Target, a plastocyanin/azurin family copper-binding protein from Halostella: MPRRRAFLSAAVVGVTGFSGCTGLLGTGDSSEPDGNVVELTGTNEFNPDEMTVQTGTTVTWEWTSPNHNIVVDSQPDDADWDGHEQIESSGHTYEHTFTVAGQYDYYCKPHQSTGMTGTIHVEEGEEEQEE

Starting binder, a 121-residue nanobody: QVQLQESGGGLVQAGGSLRLSCAASRSDVIIWFANWYRQPPGMQRELVATINDDDSTDYADSVKGRFTISRDRARNTVYLQMNSLKPEDTGVYYCNADLLDLSTRLFKNYWGQGTQVTVSS

The predicted pose of the binder on its target:
Amino acid sequence: MPRRRAFLSAAVVGVTGFSGCTGLLGTGDSSEPDGNVVELTGTNEFNPDEMTVQTGTTVTWEWTSPNHNIVVDSQPDDADWDGHEQIESSGHTYEHTFTVAGQYDYYCKPHQSTGMTGTIHVEEGEEEQEE
Amino acid sequence: QVQLQESGGGLVQAGGSLRLSCAASRSDVIIWFANWYRQPPGMQRELVATINDDDSTDYADSVKGRFTISRDRARNTVYLQMNSLKPEDTGVYYCNADLLDLSTRLFKNYWGQGTQVTVSS
């Protein structure tokens, strides 16, 4: 279980130097999310706006600013990702597990015209390619 | 049901001016991205002007320098100022906008019913 929470909890105060992000903040050097996390930023960007993962990976989107959603622009024919079309604000999170390899393009509808777009590249893992 | 309502149309002589307004029928929806279209008599509807959520604008070549799209966020209203009007500007003007519905948190596109602009020579 989250034994890592124990040290994080004990270091809540002043943990910024430890980067002891509560839970899965994934806040290494702060400006970009770590791991499989996409931030919806106050500058109206997905950060990172391009990510490569393997099939079976769960990607987490974290809202750090208001007035964003996730609308799927295109995806592989066999995929059925619905995105997250309700508008959310800071503190919301959304997850999706990608099981079909291919390219997934998406955007934030309120900010589409100003370029708030993202891409997930899903590659087959070596174990899954053994079929 | 949510509707966009245009107002400010009418009959004007060439060289004159009109100001169109577009407002949503409910106070809990926000006009986000908006367009003005027009439909000249016997022709297809055509894009005239666009205003983005950051207030940046774009215009059809035929109206650049004469028309100005703008927004009053406090009144949740979009305007089209039309100066130096020509008979060719005659048509039904439609507001088209993306609305953020605060009650459902959904973002959807709506059309207004249109307002007639007639420019006499």

The site lay on target loops comprising Asn69, Glu85 to Glu88, and much of Lys109 to Thr114. Numbering is sequential along each chain, not by an antibody scheme. All structures and binding outcomes were computed, and none was measured.

Trial 1 took the starting binder as the current lead and changed Phe107 to Trp in CDR3, where the phenyl ring rested against target Ile87, Lys109 and Pro110. Binding was expected to decrease. The variant had no reliable placement on the target; the larger indole may have fitted poorly between the loops.

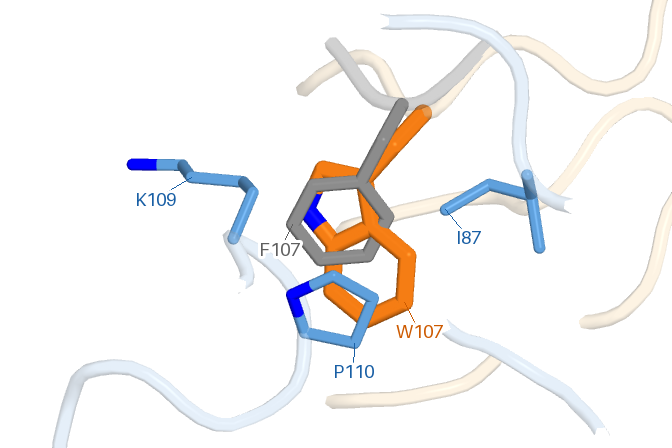
Phe107 to Trp, with the old side chain gray, the new one orange, and target Ile87, Lys109 and Pro110 blue. Throughout, dashed lines are the polar contacts of just the one model drawn; the text goes by what most predictions agree on, which may be fewer bonds.

Trial 2 changed Ser56 to Gly at a CDR2 position without persistent target contact. Predicted binding came out about equal to that of the current lead. Glycine made no lasting contact either, which probably explains the tolerance, and serine was retained.

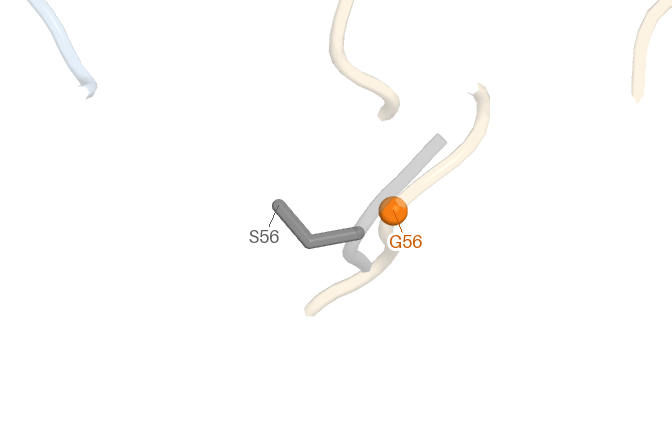
Ser56 to Gly, with no target residue near enough to draw.

Trial 3 changed Arg105 to Asn in CDR3. The arginine lay against target Gln86 and Ile87, hydrogen-bonded to Gln86, paired its backbone with that of Ile87 and formed a salt bridge with Glu88. Modelling indicated impaired binding. No dependable pose emerged, but a short, neutral asparagine presumably could not replace the salt bridge.

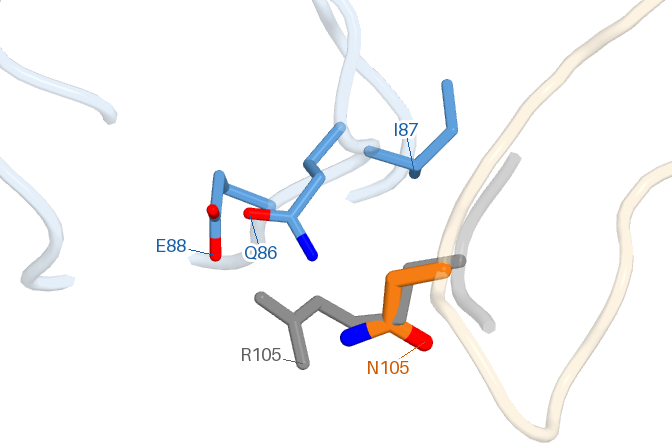
Arg105 to Asn, beside target Gln86, Ile87 and Glu88.

Trial 4 combined Trp32 to Ser, Arg105 to Lys and Phe107 to Trp. Trp32, in CDR1, touched target Asn67, Pro110 and His111 and hydrogen-bonded to the Pro110 backbone. Predicted affinity was far lower than for the current lead. The binding mode was uncertain. The drop exceeded that for Trp107 alone, suggesting a further cost from one or both of the other changes.

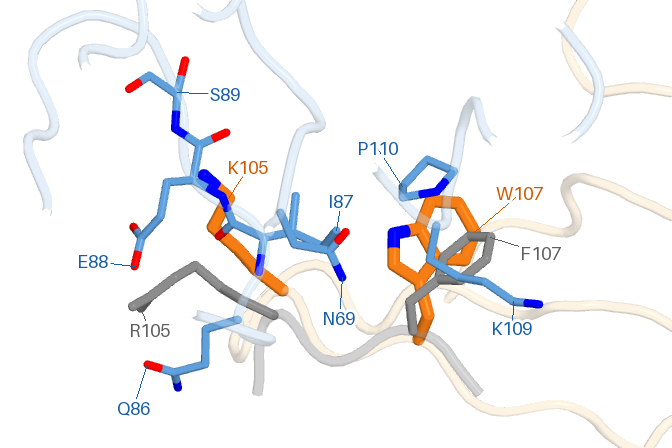
Overlay of Phe107 to Trp and Arg105 to Lys, near target Gln86, Ile87, Glu88, Lys109 and Pro110.

Trial 5 changed only Trp32 to Gln, replacing the ring beside target Pro110. The result was much looser modelled binding, without a settled pose. Glutamine can donate a hydrogen bond, so the broad surface of the indole was probably what was missed.

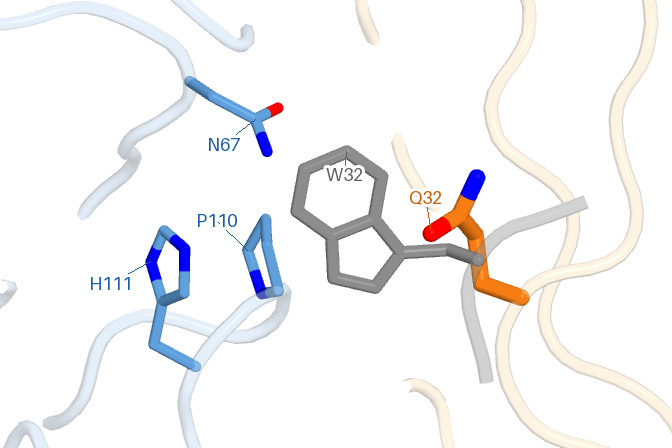
Trp32 to Gln, beside target Asn67, Pro110 and His111.

Trial 6 changed Phe33 to Leu, Arg105 to Gln and Leu106 to Met. Phe33, in CDR1, touched target Ser113, while both CDR3 residues lay against target Gln86. Binding was expected to fall relative to the current lead. The variant could not be placed reliably; loss of the positive charge was one plausible contributor.

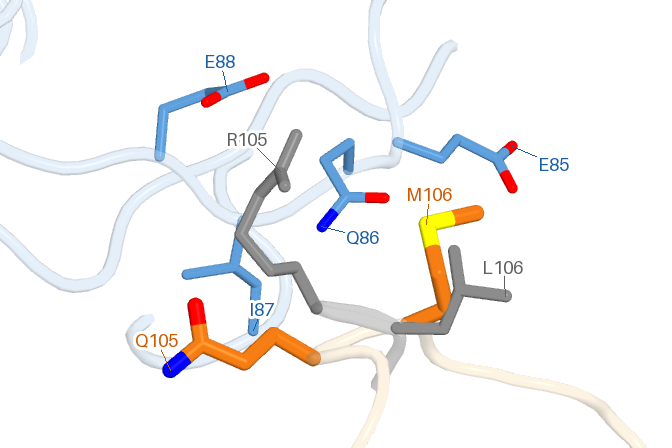
Arg105 to Gln and Leu106 to Met, along target Glu85 to Glu88.

Trial 7 changed Asn52 to Gln, Asp54 to Gly and Arg105 to Thr. In CDR2, Asn52 hydrogen-bonded to target Ser113 and Asp54 grazed target Thr114. Predicted binding came out far weaker, and new contacts could not be assigned. Disturbing CDR2 and CDR3 together may have loosened the hold on both sides of the site.

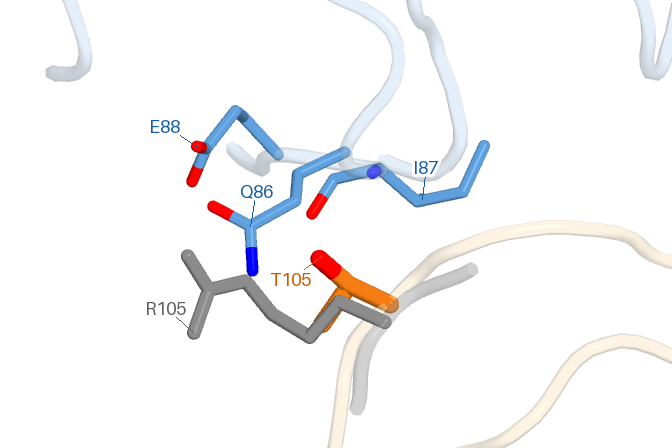
Overlay of Arg105 to Thr, near target Gln86, Ile87 and Glu88.

Trial 8 changed Asn52 to His, Thr104 to Leu and Phe107 to Thr. Thr104, in CDR3, made a backbone hydrogen bond with target Gln86. Modelling indicated severely impaired binding and gave no trustworthy pose. Threonine probably could not cover the surface that Phe107 had, although that change was not isolated.

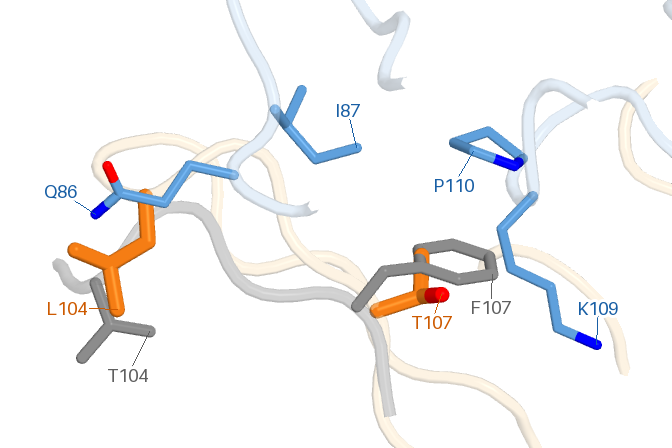
Overlay of Phe107 to Thr and Thr104 to Leu, near target Gln86, Ile87, Lys109 and Pro110.

Trial 9 changed Leu100 to Tyr, Arg105 to Tyr and Phe107 to Gln, replacing CDR3 residues that all met target Ile87. Computed affinity was far lower. The arrangement was unresolved, but the changes likely disrupted the nonpolar packing around that isoleucine.

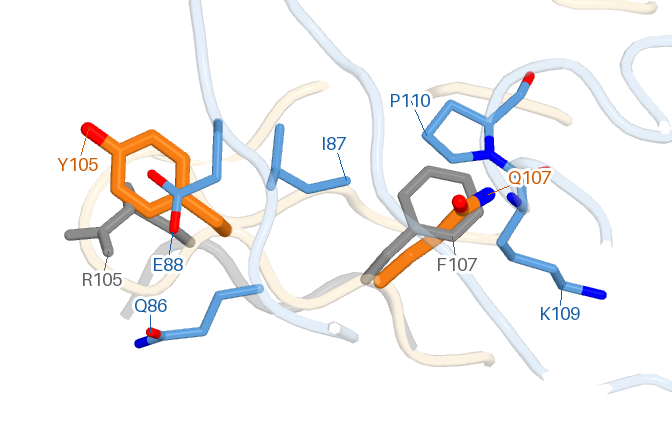
Overlay of Arg105 to Tyr and Phe107 to Gln, near target Gln86, Ile87, Glu88, Lys109 and Pro110.

Trial 10 changed Asn52 to Tyr, opposite target Ser113, with Leu100 to Ile and Phe107 to Lys, both opposite target Ile87. Much looser binding was predicted, with no clear placement. Among several possible causes, the new lysine may have been repelled by target Lys109.

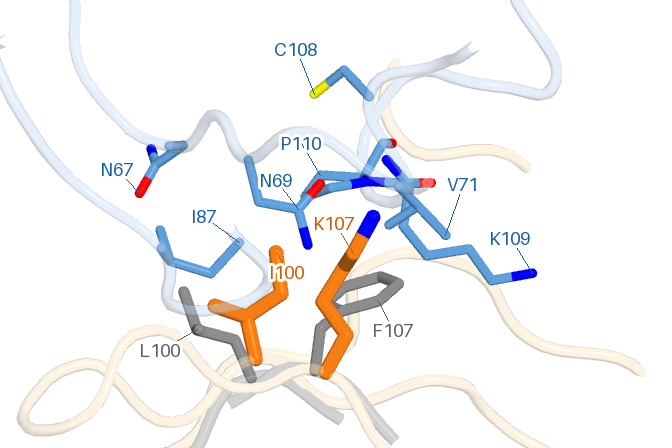
Overlay of Phe107 to Lys and Leu100 to Ile, near target Asn67, Asn69, Ile87, Lys109 and Pro110.

Trial 11 changed Phe33 to Asp, Asp53 to Asn and Asp54 to Glu. Phe33 rested on target Ser113, and the two CDR2 aspartates brushed target His111 and Thr114, respectively. Binding was expected to increase greatly, and this variant became the current lead.

Asp33 formed a salt bridge with target Lys109, as did the unchanged Asp98 of CDR3, and the longer Glu54 settled against target Thr114. Binder Leu106 also reached target Glu85. In exchange, Trp32 lost its contact with target Asn67 and its hydrogen bond to Pro110, and binder Leu100 eased away from target Ile87. Giving the lysine acidic partners probably outweighed those losses, though the gain could not be assigned to one change.

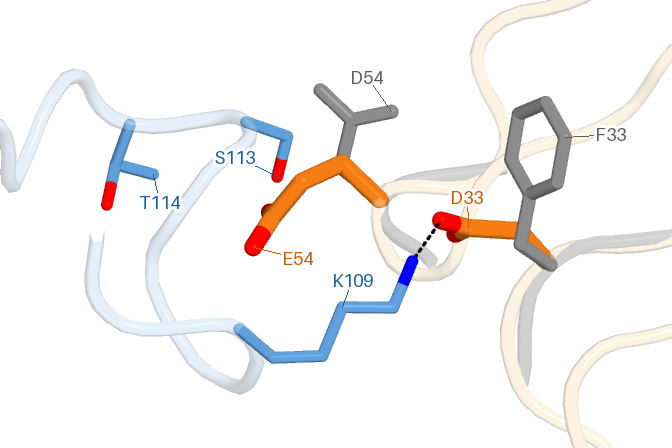
Overlay of Phe33 to Asp and Asp54 to Glu, near target Lys109, Ser113 and Thr114.

Trial 12 changed Leu106 to Gly, where the leucine lay across target Glu85 and Gln86. Predicted binding came out far weaker than for the current lead, with no reliable pose. Glycine has no side chain to bury and may also have made CDR3 too flexible.

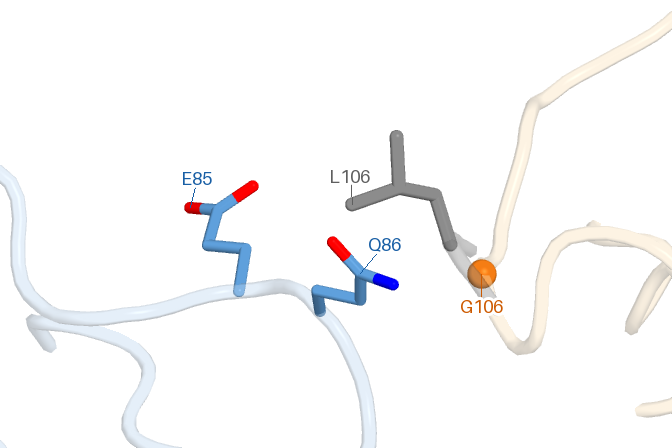
Leu106 to Gly, beside target Glu85 and Gln86.

Trial 13 changed Asn53 to Asp, restoring the starting residue where asparagine had no persistent contact. Modelling indicated improved binding, and the variant became the current lead. Asp53 hydrogen-bonded to target Ser113, and binder Arg105 gained packing against target Gln86. The carboxylate was probably the better acceptor for the serine hydroxyl. This also suggested that the gain in trial 11 came from Asp33, Glu54 or both.

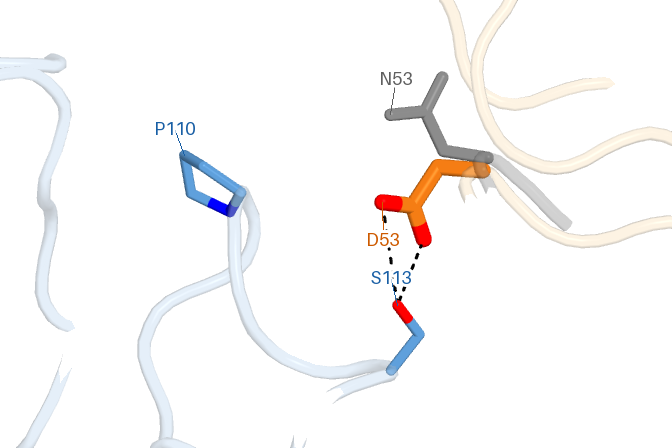
Asn53 to Asp, beside target Pro110 and Ser113.

Trial 14 changed Leu100 to Ile, at a position that now only skimmed target Ile87. Predicted affinity was far lower. Isoleucine lightly touched target Asn67 and Ile87, and binder Trp32 regained its Asn67 contact and Pro110 hydrogen bond. However, Asp33 lost its salt bridge to target Lys109, Asp98 its packing there, and Asp53 its bond to target Ser113. Branching nearer the backbone may have shifted the binder toward its earlier pose.

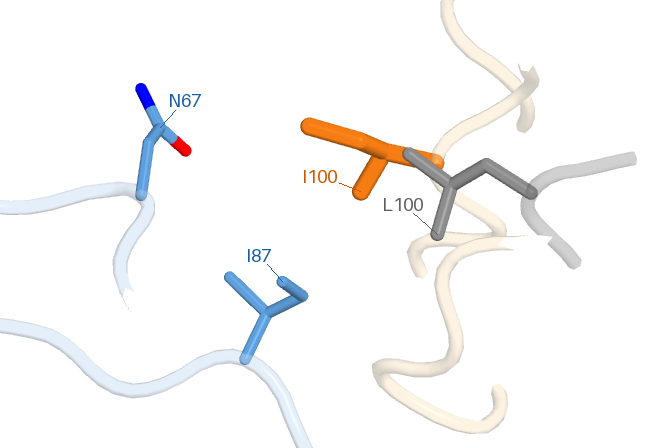
Leu100 to Ile, beside target Asn67 and Ile87.

Trial 15 changed Asp98 to Glu, Thr104 to Asp and Arg105 to Gly. Asp98 paired with target Lys109, and the other two held target Gln86 to Glu88. Binding was expected to decrease sharply. No firm pose was found; removing arginine while adding an acid likely suited this acidic target loop poorly.

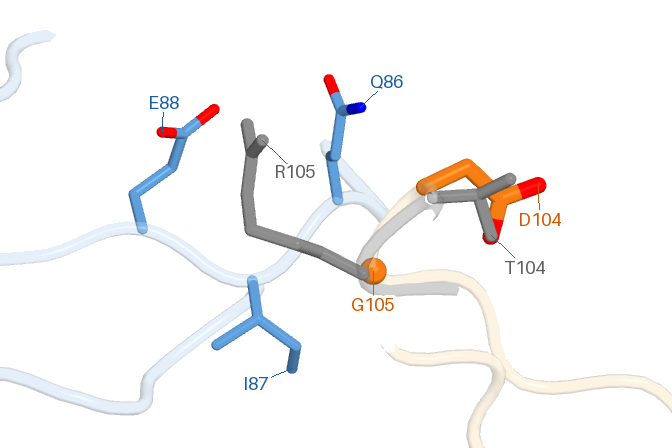
Overlay of Arg105 to Gly and Thr104 to Asp, near target Gln86, Ile87 and Glu88.

Trial 16 changed Arg105 to Gly alone. The arginine lay along target Gln86 and Ile87, bonded to the Ile87 backbone and paired with Glu88. Computed binding came out far weaker, again with uncertain placement. Losing this side chain's charge and packing could therefore have been enough to explain trial 15.

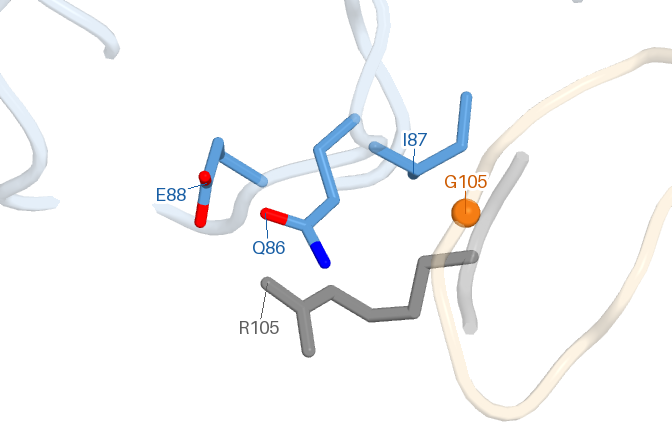
Overlay of Arg105 to Gly, near target Gln86, Ile87 and Glu88.

Trial 17 changed Asn52 to Gln, where asparagine now made only glancing contact with target Ser113. Modelling indicated impaired binding. Glutamine touched the serine just as lightly, so the contacts did not explain the result.

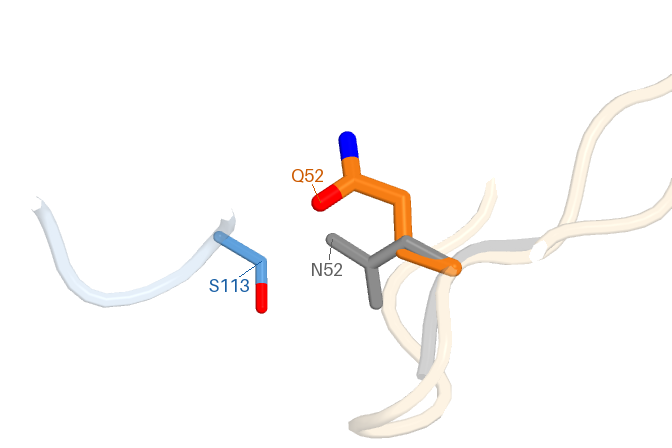
Asn52 to Gln, beside target Ser113.

Trial 18 changed Asn52 to Thr, Glu54 to Gln and Leu100 to Ile, at positions facing target Ser113, Thr114 and Ile87, respectively. Predicted affinity was lower than for the current lead. Thr52 sat more closely against the serine, while Gln54 and Ile100 kept their predecessors' contacts. The loss was smaller than with Ile100 alone, so the CDR2 changes may have partly compensated.

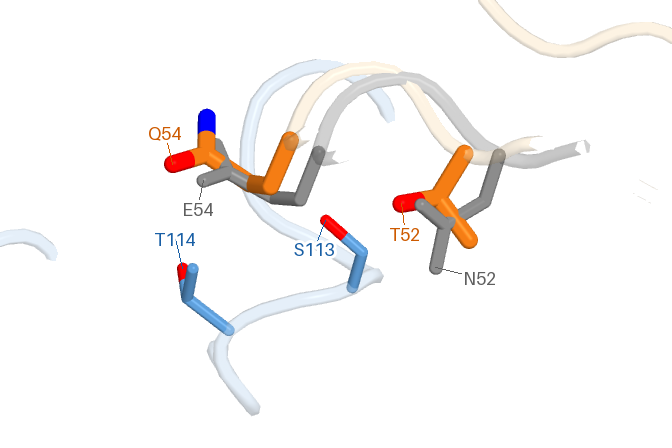
Glu54 to Gln and Asn52 to Thr, beside target Ser113 and Thr114.

The best design came from trial 13 and carried Phe33 to Asp and Asp54 to Glu. It was predicted to bind far better than the starting binder, with moderate confidence in its interface.

Final sequence: QVQLQESGGGLVQAGGSLRLSCAASRSDVIIWDANWYRQPPGMQRELVATINDEDSTDYADSVKGRFTISRDRARNTVYLQMNSLKPEDTGVYYCNADLLDLSTRLFKNYWGQGTQVTVSS

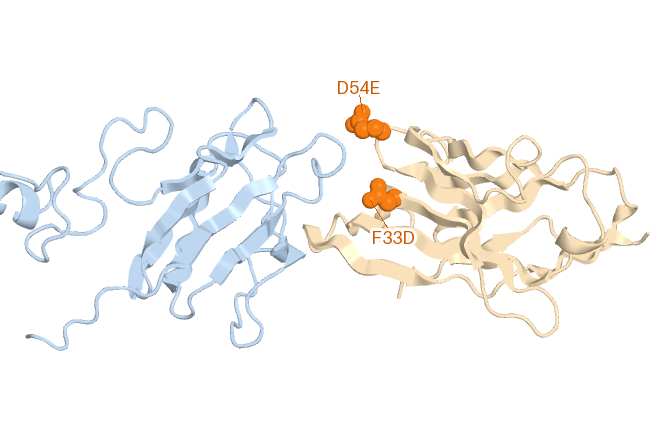
The final complex, with the target pale blue, the binder pale orange, and side chains that differ from the start as orange spheres.

Overall, the predictions favored matching the charge of each target loop: binder Asp33 and Asp98 against target Lys109, and binder Arg105 against target Glu88, supported by backbone hydrogen bonds from binder positions 104 and 105. They favored Asp53 as an acceptor for target Ser113, with Glu54 resting on target Thr114. Nonpolar packing came from Trp32 on target Pro110, Leu106 on target Glu85 and Gln86, and Phe107 between target Ile87 and Pro110. In the binder, they disfavored removing the arginine, trading Trp32 for a smaller polar residue, stripping Leu106 to glycine, enlarging Phe107, and even the conservative changes Leu100 to Ile and Asn52 to Gln at lightly contacting positions.